Mutations in a minibinder modelled against a Bathyarchaeota pseudouridine synthase

The starting design was an 84-residue helical minibinder that lay with its first and third helices against pseudouridine synthase from a Candidatus Bathyarchaeota archaeon, possibly a single domain of the enzyme. Nothing here was measured; all structures and outcomes were computed.

Target sequence: MIITDIQKIRSIANYQFGKGAGAILFDNNVKLVKSPATGRIRYIYDGLGNLIASIRSYDGLLALALEGGRRLLKSFPPLKLRVVVNDVAREYILRGNDVFSKFVVNADEYIRPGQEVIVIDKIDNLLAVGKSILAGYEMKYFKSGIAVKVRHHQESNLKS

Starting binder sequence: QERELSEASEFARRQRELIRQFFAENPEEFAEYLRRMRAARRELARAAGNDPDGAYQARRQILYLKFDFQDKLDEFDDRLFARQ

Backbone model:
């Protein structure tokens, strides 16, 4: 049986994020960019040139970009894979800071350390994607340290 | 299953090679990572058995440093990719 590149990346996503995540992340219009050195898939873009995710060469797992986070946010049940922050955190995250534990108001309790997660505000706006430092069930209770190491964050819409 | 084990071995080899290349080009940054990791592991060893809060915070710092270094490797891999 021949497994297509799209089937392959969907399988990684299903393993990493749960059943159905591959179809949510990667439709048939995605563009794949391969490493010339290894021939392995490195970057996955949508049809408009937005990065959805990359495949980490050191473990073969997906690192989410903002468009990937947006797609999961749109389709995943409430709270799944999410870390919810207060309004104070929003401004720090938009400037590129990590998510401090003291700013977390809710989280998916099943998040495990090292997992790719979606950082949102209280009204479900995507702020960032990154790796969890804490387990989800720990996030609301700890007042010090970093809960999520941010990799990509939304741009500020300050008027400016 | 055999395919999964072969793929895991291949990723481990890739990680080792990427770290070697990172060290060759970024020796000061790698030394700083090692210094911070060593300090965090010493704190864990000090706190183990008699300071549960200290041990917990040291484990969190070790995880943070590990994930931060992985992000640096990924960014470095982006730079290697751009050279091709």
């Amino acid at each position: 049986m021949i497994i297509t590149d799209i089937q392959k990346i969907r399988s990684i996503a299903n393993y990493q994020f749960g059943k159905g995540a591959g179809a949510i992340l990667f439709d048939n219009n995605v563009k794949l960019v391969k490493s010339p050195a290894t021939g392995r898939i490195r970057y996955i873009y949508d049809g408009l040139g937005n990065l959805i995710a990359s495949i980490r060469s050191y473990d073969g797992l997906l690192a989410l970009a903002l468009e990937g986070g947006r797609r999961l946010l749109k389709s995943f049940p409430p709270l799944k894979l999410r870390v919810v922050v207060n309004d104070v955190a929003r401004e720090y995250i938009l400037r590129g800071n990590d998510v401090f534990s003291k700013f977390v108001v809710n989280a998916d309790e099943y998040i495990r350390p090292g997992q790719e997660v979606i950082v949102i505000d209280k009204i479900d706006n995507l702020l960032a994607v990154g790796k969890s430092i804490l387990a989800g069930y720990e996030m609301k209770y700890f007042k010090s340290g970093i809960a999520v190491k941010v990799r990509h964050h939304q741009e500020s819409n300050l008027k400016s | 299953q055999e395919r999964e084990l072969s793929e895991a071995s291949e990723f481990a080899r890739r990680q080792r090679e990427l770290i070697r290349q990172f060290f060759a080009e970024n020796p000061e940054e790698f030394a700083e990572y090692l210094r911070r990791m060593r300090a965090a592991r010493r704190e864990l060893a000090r706190a183990a058995g008699n300071d549960p809060d200290g041990a917990y915070q040291a484990r969190r710092q070790i995880l943070y440093l590990k994930f931060d270094f992985q992000d640096k490797l990924d960014e470095f891999d982006d730079r290697l990719f751009a050279r091709q």

Helix 1 of the binder rested on the target loop from Ser57 to Gly60 and reached Arg40. Helix 3 supplied most of the interface, running from target Phe142, past Ile133 and the basic residues Lys131, Lys149 and Arg42, to Pro36. This design was the first baseline, and each round mutated the baseline then in place.

Round 1. Relative to the baseline, L18Y/D68A/D74F/D77H made the predicted interaction far weaker. Binder Leu18 had only grazed the target, but Asp68 and Asp77 had formed salt bridges with target Lys149 and Arg42, and Asp74 had a backbone hydrogen bond with Arg42. The variant could not be placed reliably, so its contacts were unknown. Removing several acids from opposite a basic surface was a plausible cause.

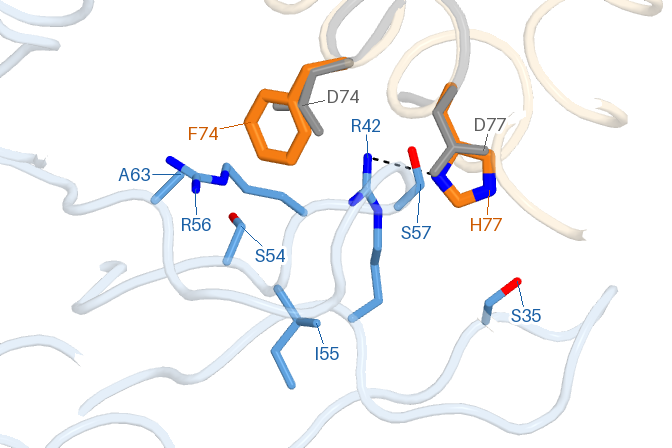
D74F and D77H near target Arg42, Arg56 and Ser57, with old side chains in gray, new ones in orange and target residues in blue. Dashes in these pictures mark polar contacts in a single prediction; a bond that most other predictions lack is treated as absent in the text.

Round 2. For R14F, the computed verdict was a gain. Arg14, on binder helix 1, had lain against target Arg40, placing like charges together. Phe14 packed against Thr38, Arg40 and Ser57 of the target, probably relieving the repulsion while offering a flat ring to the arginine. This variant became the baseline.

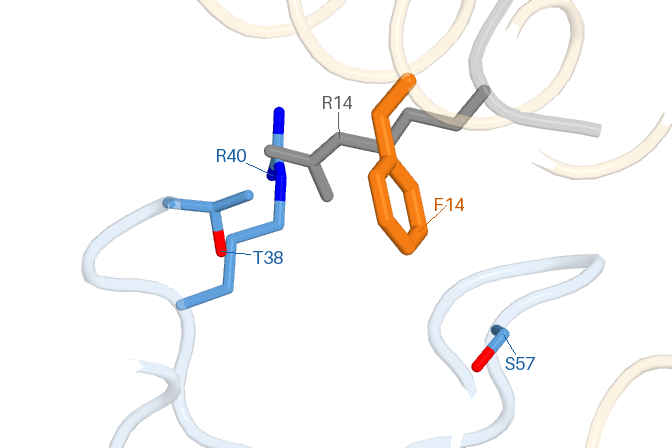
R14F with target Thr38, Arg40 and Ser57.

Round 3. Put simply, L18T made the modelled binder hold the target less tightly. Both side chains merely brushed target Ser57, so direct contacts explained little, although distant binder Phe81 lost its packing on target Arg42. Threonine, branched close to the backbone, may have suited helix 1 less well than leucine.

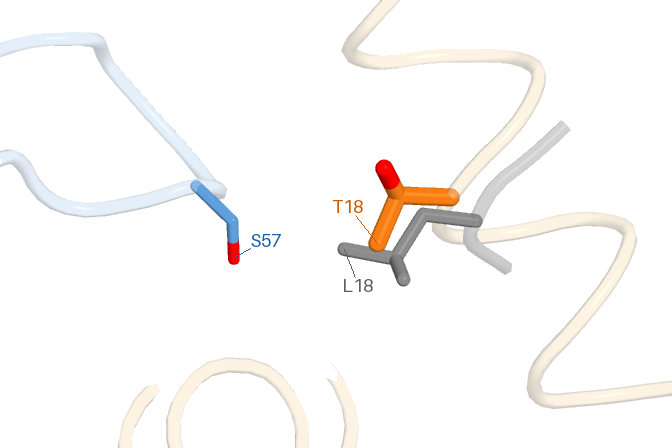
L18T beside target Ser57.

Round 4. With Y56Q/F67P/D71F/D77E, binding was expected to be compromised. Binder Gln56 lost the tyrosine's contact with target Phe142, and Phe71 replaced salt bridges to target Lys131, Lys149 and Arg151 with packing. Pro67 stayed against target Gly114 and Ile133, but proline tends to distort a helix. Glu77 kept the bridge to target Arg42 and added hydrogen bonds to Ser57. No single mutation could be blamed.

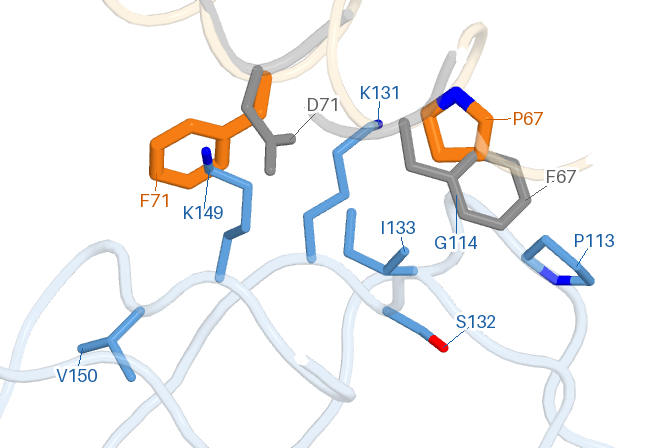
F67P and D71F near target Lys131, Ile133 and Lys149, with the old binder laid onto the new pose.

Round 5. Compared with the baseline, D71N weakened the predicted interaction. Asp71, midway along binder helix 3, had paired with target Lys131, Lys149 and Arg151, whereas Asn71 hardly reached them. Since asparagine is nearly the same size but neutral, the result suggested that the negative charge mattered here.

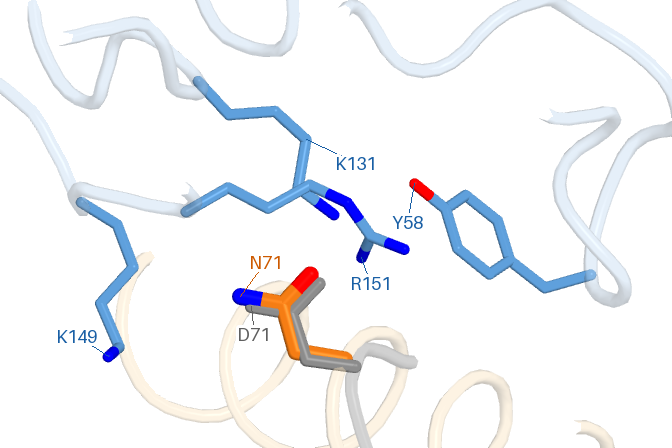
D71N among target Lys131, Lys149 and Arg151.

Round 6. D77F was judged neutral for predicted binding. Binder Phe77 packed on target Arg42 and Ser57, as the aspartate had, but could not form the salt bridge to Arg42. The larger contact surface of the ring may have offset that loss. The baseline was unchanged.

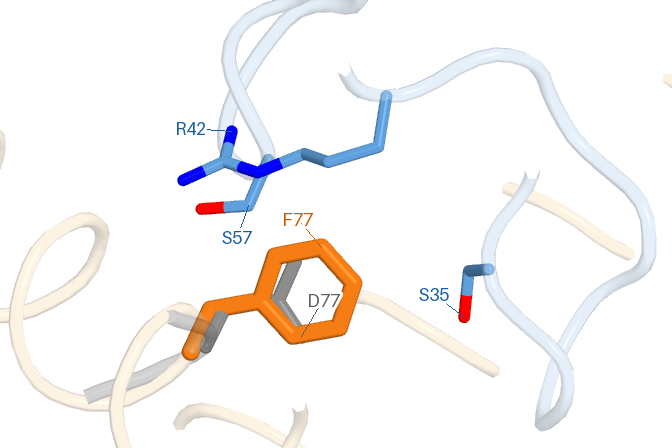
D77F beside target Arg42 and Ser57.

Round 7. R60Q/D77E made the binder grip the target more tightly in the model. Binder Gln60 gave up the arginine's hydrogen bonds to target Ser101 and the Ser144 backbone, but kept one to the Ile146 backbone. Glu77 formed salt bridges with both Arg40 and Arg42 of the target, presumably through its longer reach. Binder Tyr56 also gained a hydrogen bond to the target Ser144 backbone, and binder Leu63 settled on target Ile133. The mutations could not be credited separately, and both were carried forward.

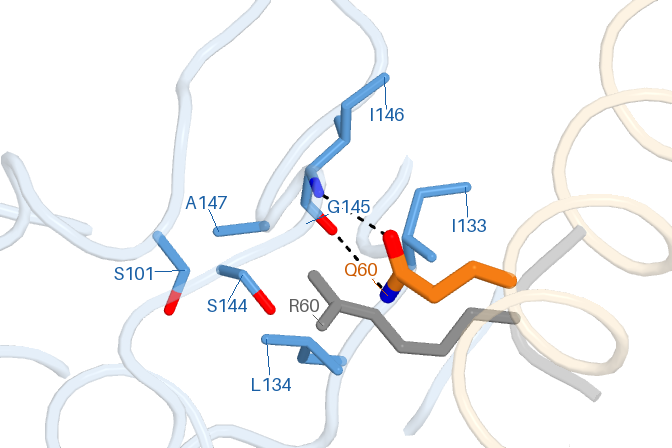
R60Q near target Ser101, Ser144, Gly145 and Ile146.

Round 8. Were F14W/F81L adopted, binding would probably be impaired, according to the prediction. Binder Trp14 touched the same target residues as phenylalanine. Near the end of helix 3, Phe81 had covered target Val33, Ser35, Pro36 and Tyr43, while Leu81 reached only Ser35. The reduced coverage was a likely contributor, although a cost from the bulkier tryptophan was not excluded.

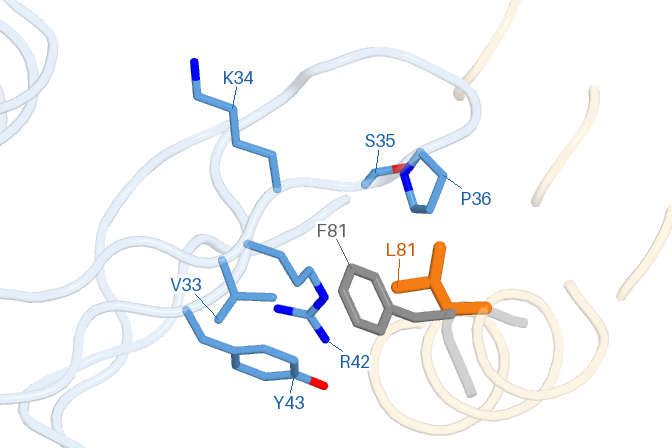
F81L near target Val33, Ser35, Pro36 and Tyr43.

Round 9. Against the baseline, F76V gave a weaker computed interaction. Neither side chain at this helix 3 position made lasting contact with the target, and neighbouring Glu77 even gained hydrogen bonds to target Thr38 and Ser57. The contacts therefore did not explain the result; the phenylalanine may have supported the binder's own fold.

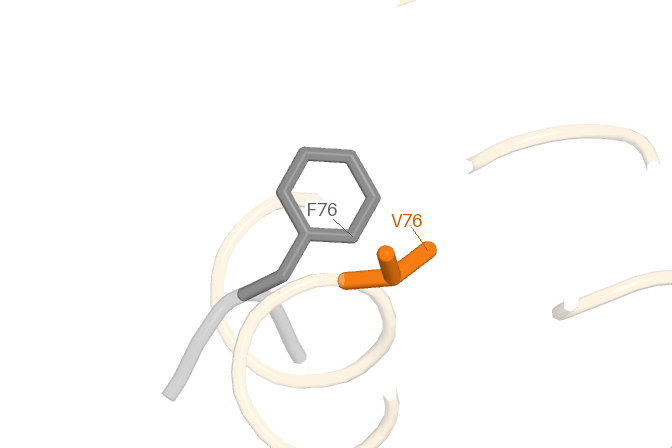
F76V, with no target residue close enough to be drawn.

Round 10. For Y56L/Q84N, the predicted verdict was neutral. Binder Leu56 retained target Phe142 but lost the tyrosine's contacts with Leu134 and Ser144, and terminal Asn84 let go of target Pro36 and Ala37. New packing by binder Asp53 and Gln57 on target Phe142, and by binder Ile19 on target Tyr58, may have compensated. Neither mutation was kept.

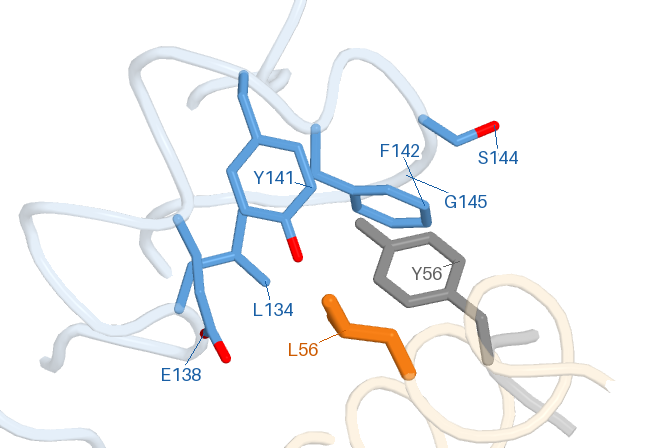
Y56L near target Leu134, Phe142 and Ser144.

Round 11. In short, F23K/P52R/Y56I/F81M was predicted to make the binder adhere more tightly. Binder positions 23 and 52 had no persistent target contact before or after, so any effect there was probably indirect. Ile56 kept only target Phe142, while binder Gln57 gained packing on target Ser144, and Gln60 on target Ile133 and Leu134. Flexible Met81 lay along target Ser35, Pro36 and Arg42, leaving Val33 and Tyr43. Binder Asp71 lost its bridge to target Lys131. The source of the gain was unresolved, and the whole set entered the baseline.

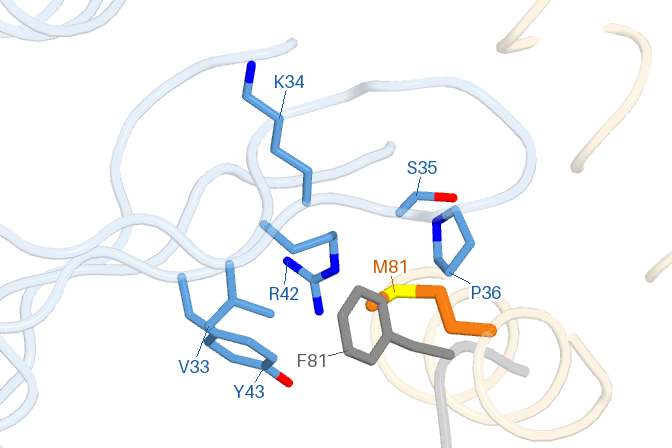
F81M near target Ser35, Pro36 and Arg42.

Round 12. With F11Y/F14N/Q60E/F67H, binding was expected to be severely compromised. On binder helix 1, Tyr11 lost target Tyr58, and Asn14 scarcely reached target Thr38 and Arg40. On helix 3, His67 lost target Ile133. Glu60 kept its packing but not the hydrogen bonds to the target backbone at Ser144 and Ile146, consistent with a carboxylate being unable to donate them as an amide can. These losses probably acted together.

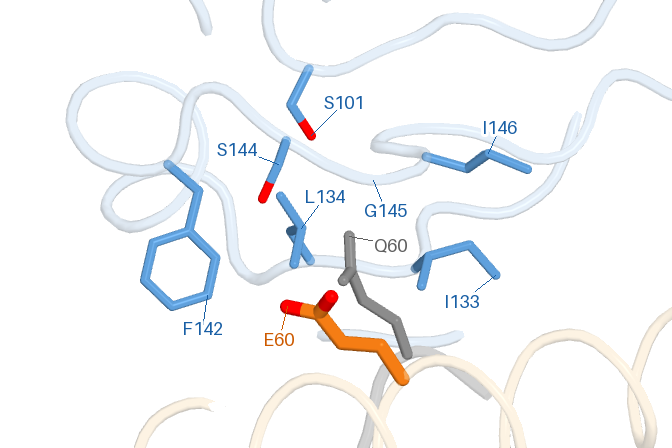
Q60E near target Ile133, Leu134, Ser144 and Ile146.

Round 13. Relative to the baseline, R3K/F14L/F67L/D74Y left the modelled interaction much weaker. Binder Lys3 dropped a hydrogen bond to the target Met1 backbone, Leu14 retained only target Arg40, and Leu67 lost target Ile133. Binder Asp74 had hydrogen-bonded to target Ser57 and formed a salt bridge with Arg151; Tyr74 gave up both and bonded to target Ser54 instead. Reduced aromatic packing and the lost charge were both plausible causes.

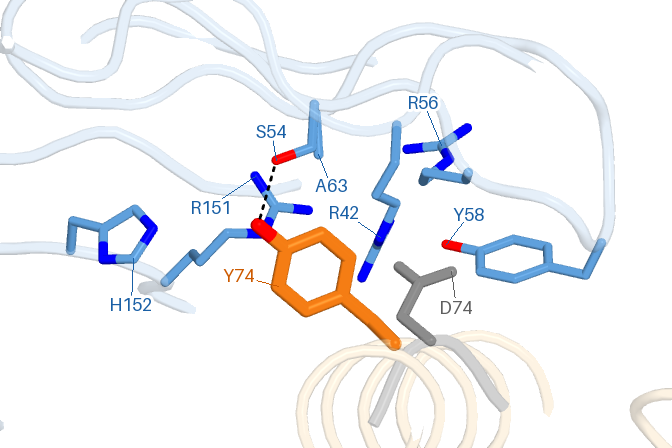
D74Y near target Arg42, Ser54, Arg56 and Arg151.

Round 14. F14W/F67A/L73H/E77I registered as a predicted loss. Binder Trp14 again preserved the contacts of phenylalanine, but the small Ala67 touched only target Lys131, vacating Gly114 and Ile133. His73 exchanged packing on target Tyr58 for a hydrogen bond to Ser57, and Ile77 forfeited the salt bridges to target Arg40 and Arg42. Any of these changes might have contributed.

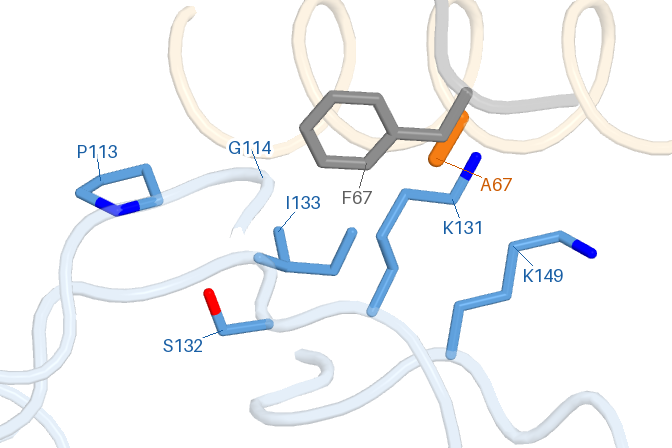
F67A near target Gly114, Lys131 and Ile133.

Round 15. Q60Y/D71E made the binder hold less tightly in the prediction. Binder Tyr60 kept the packing on target Ile133, Leu134 and Phe142, but traded hydrogen bonds with the Ser144 and Ile146 backbone for one with Glu138. Glu71 bridged to target Lys149 but no longer to Arg151, hinting that side-chain length mattered as well as charge, although its effect was not isolated.

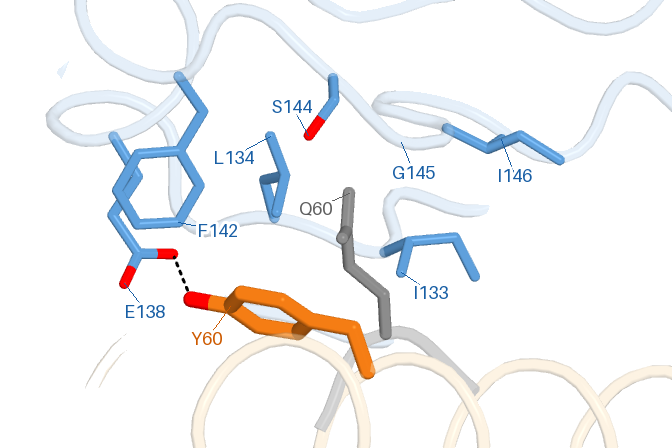
Q60Y near target Leu134, Glu138, Phe142 and Ile146.

The best design overall came from round 11 and carried R14F/F23K/P52R/Y56I/R60Q/D77E/F81M. It was predicted to bind far better than the starting design, and its interface was modelled with confidence.

Final binder sequence: QERELSEASEFARFQRELIRQFKAENPEEFAEYLRRMRAARRELARAAGNDRDGAIQARQQILYLKFDFQDKLDEFEDRLMARQ

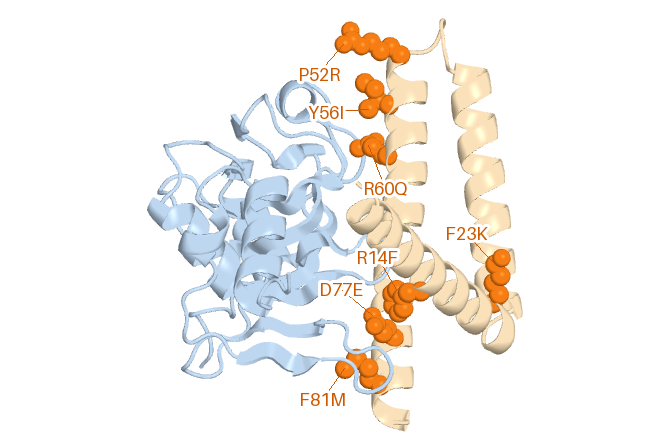
The final complex, with the target in pale blue, the binder in pale orange and side chains that differ from the start as orange spheres.

The predictions favored a binder that met the target's basic surface with acids and its nonpolar patches with well-fitted side chains. The clearest evidence supported phenylalanine rather than arginine at binder position 14, facing target Arg40, and aspartate at 71, facing target Lys149 and Arg151. Binder Asp68, Asp74, Glu77 and Asp78 completed the acidic face, although position 77 tolerated phenylalanine in place of aspartate. Combined mutations pointed less firmly to binder Phe67 over target Gly114 and Ile133, Phe11 and Leu73 against target Tyr58, and Gln60 bonded to the backbone at target Ser144 and Ile146. Position 56 accepted several hydrophobic residues against target Phe142, and methionine or phenylalanine at 81 covered target Pro36. The predictions argued against placing positive charge beside target Arg40, neutralizing binder Asp71, replacing the rings at 14 and 67 with smaller side chains, and shrinking binder Leu18 or Phe76, even though these last two made little or no contact with the target.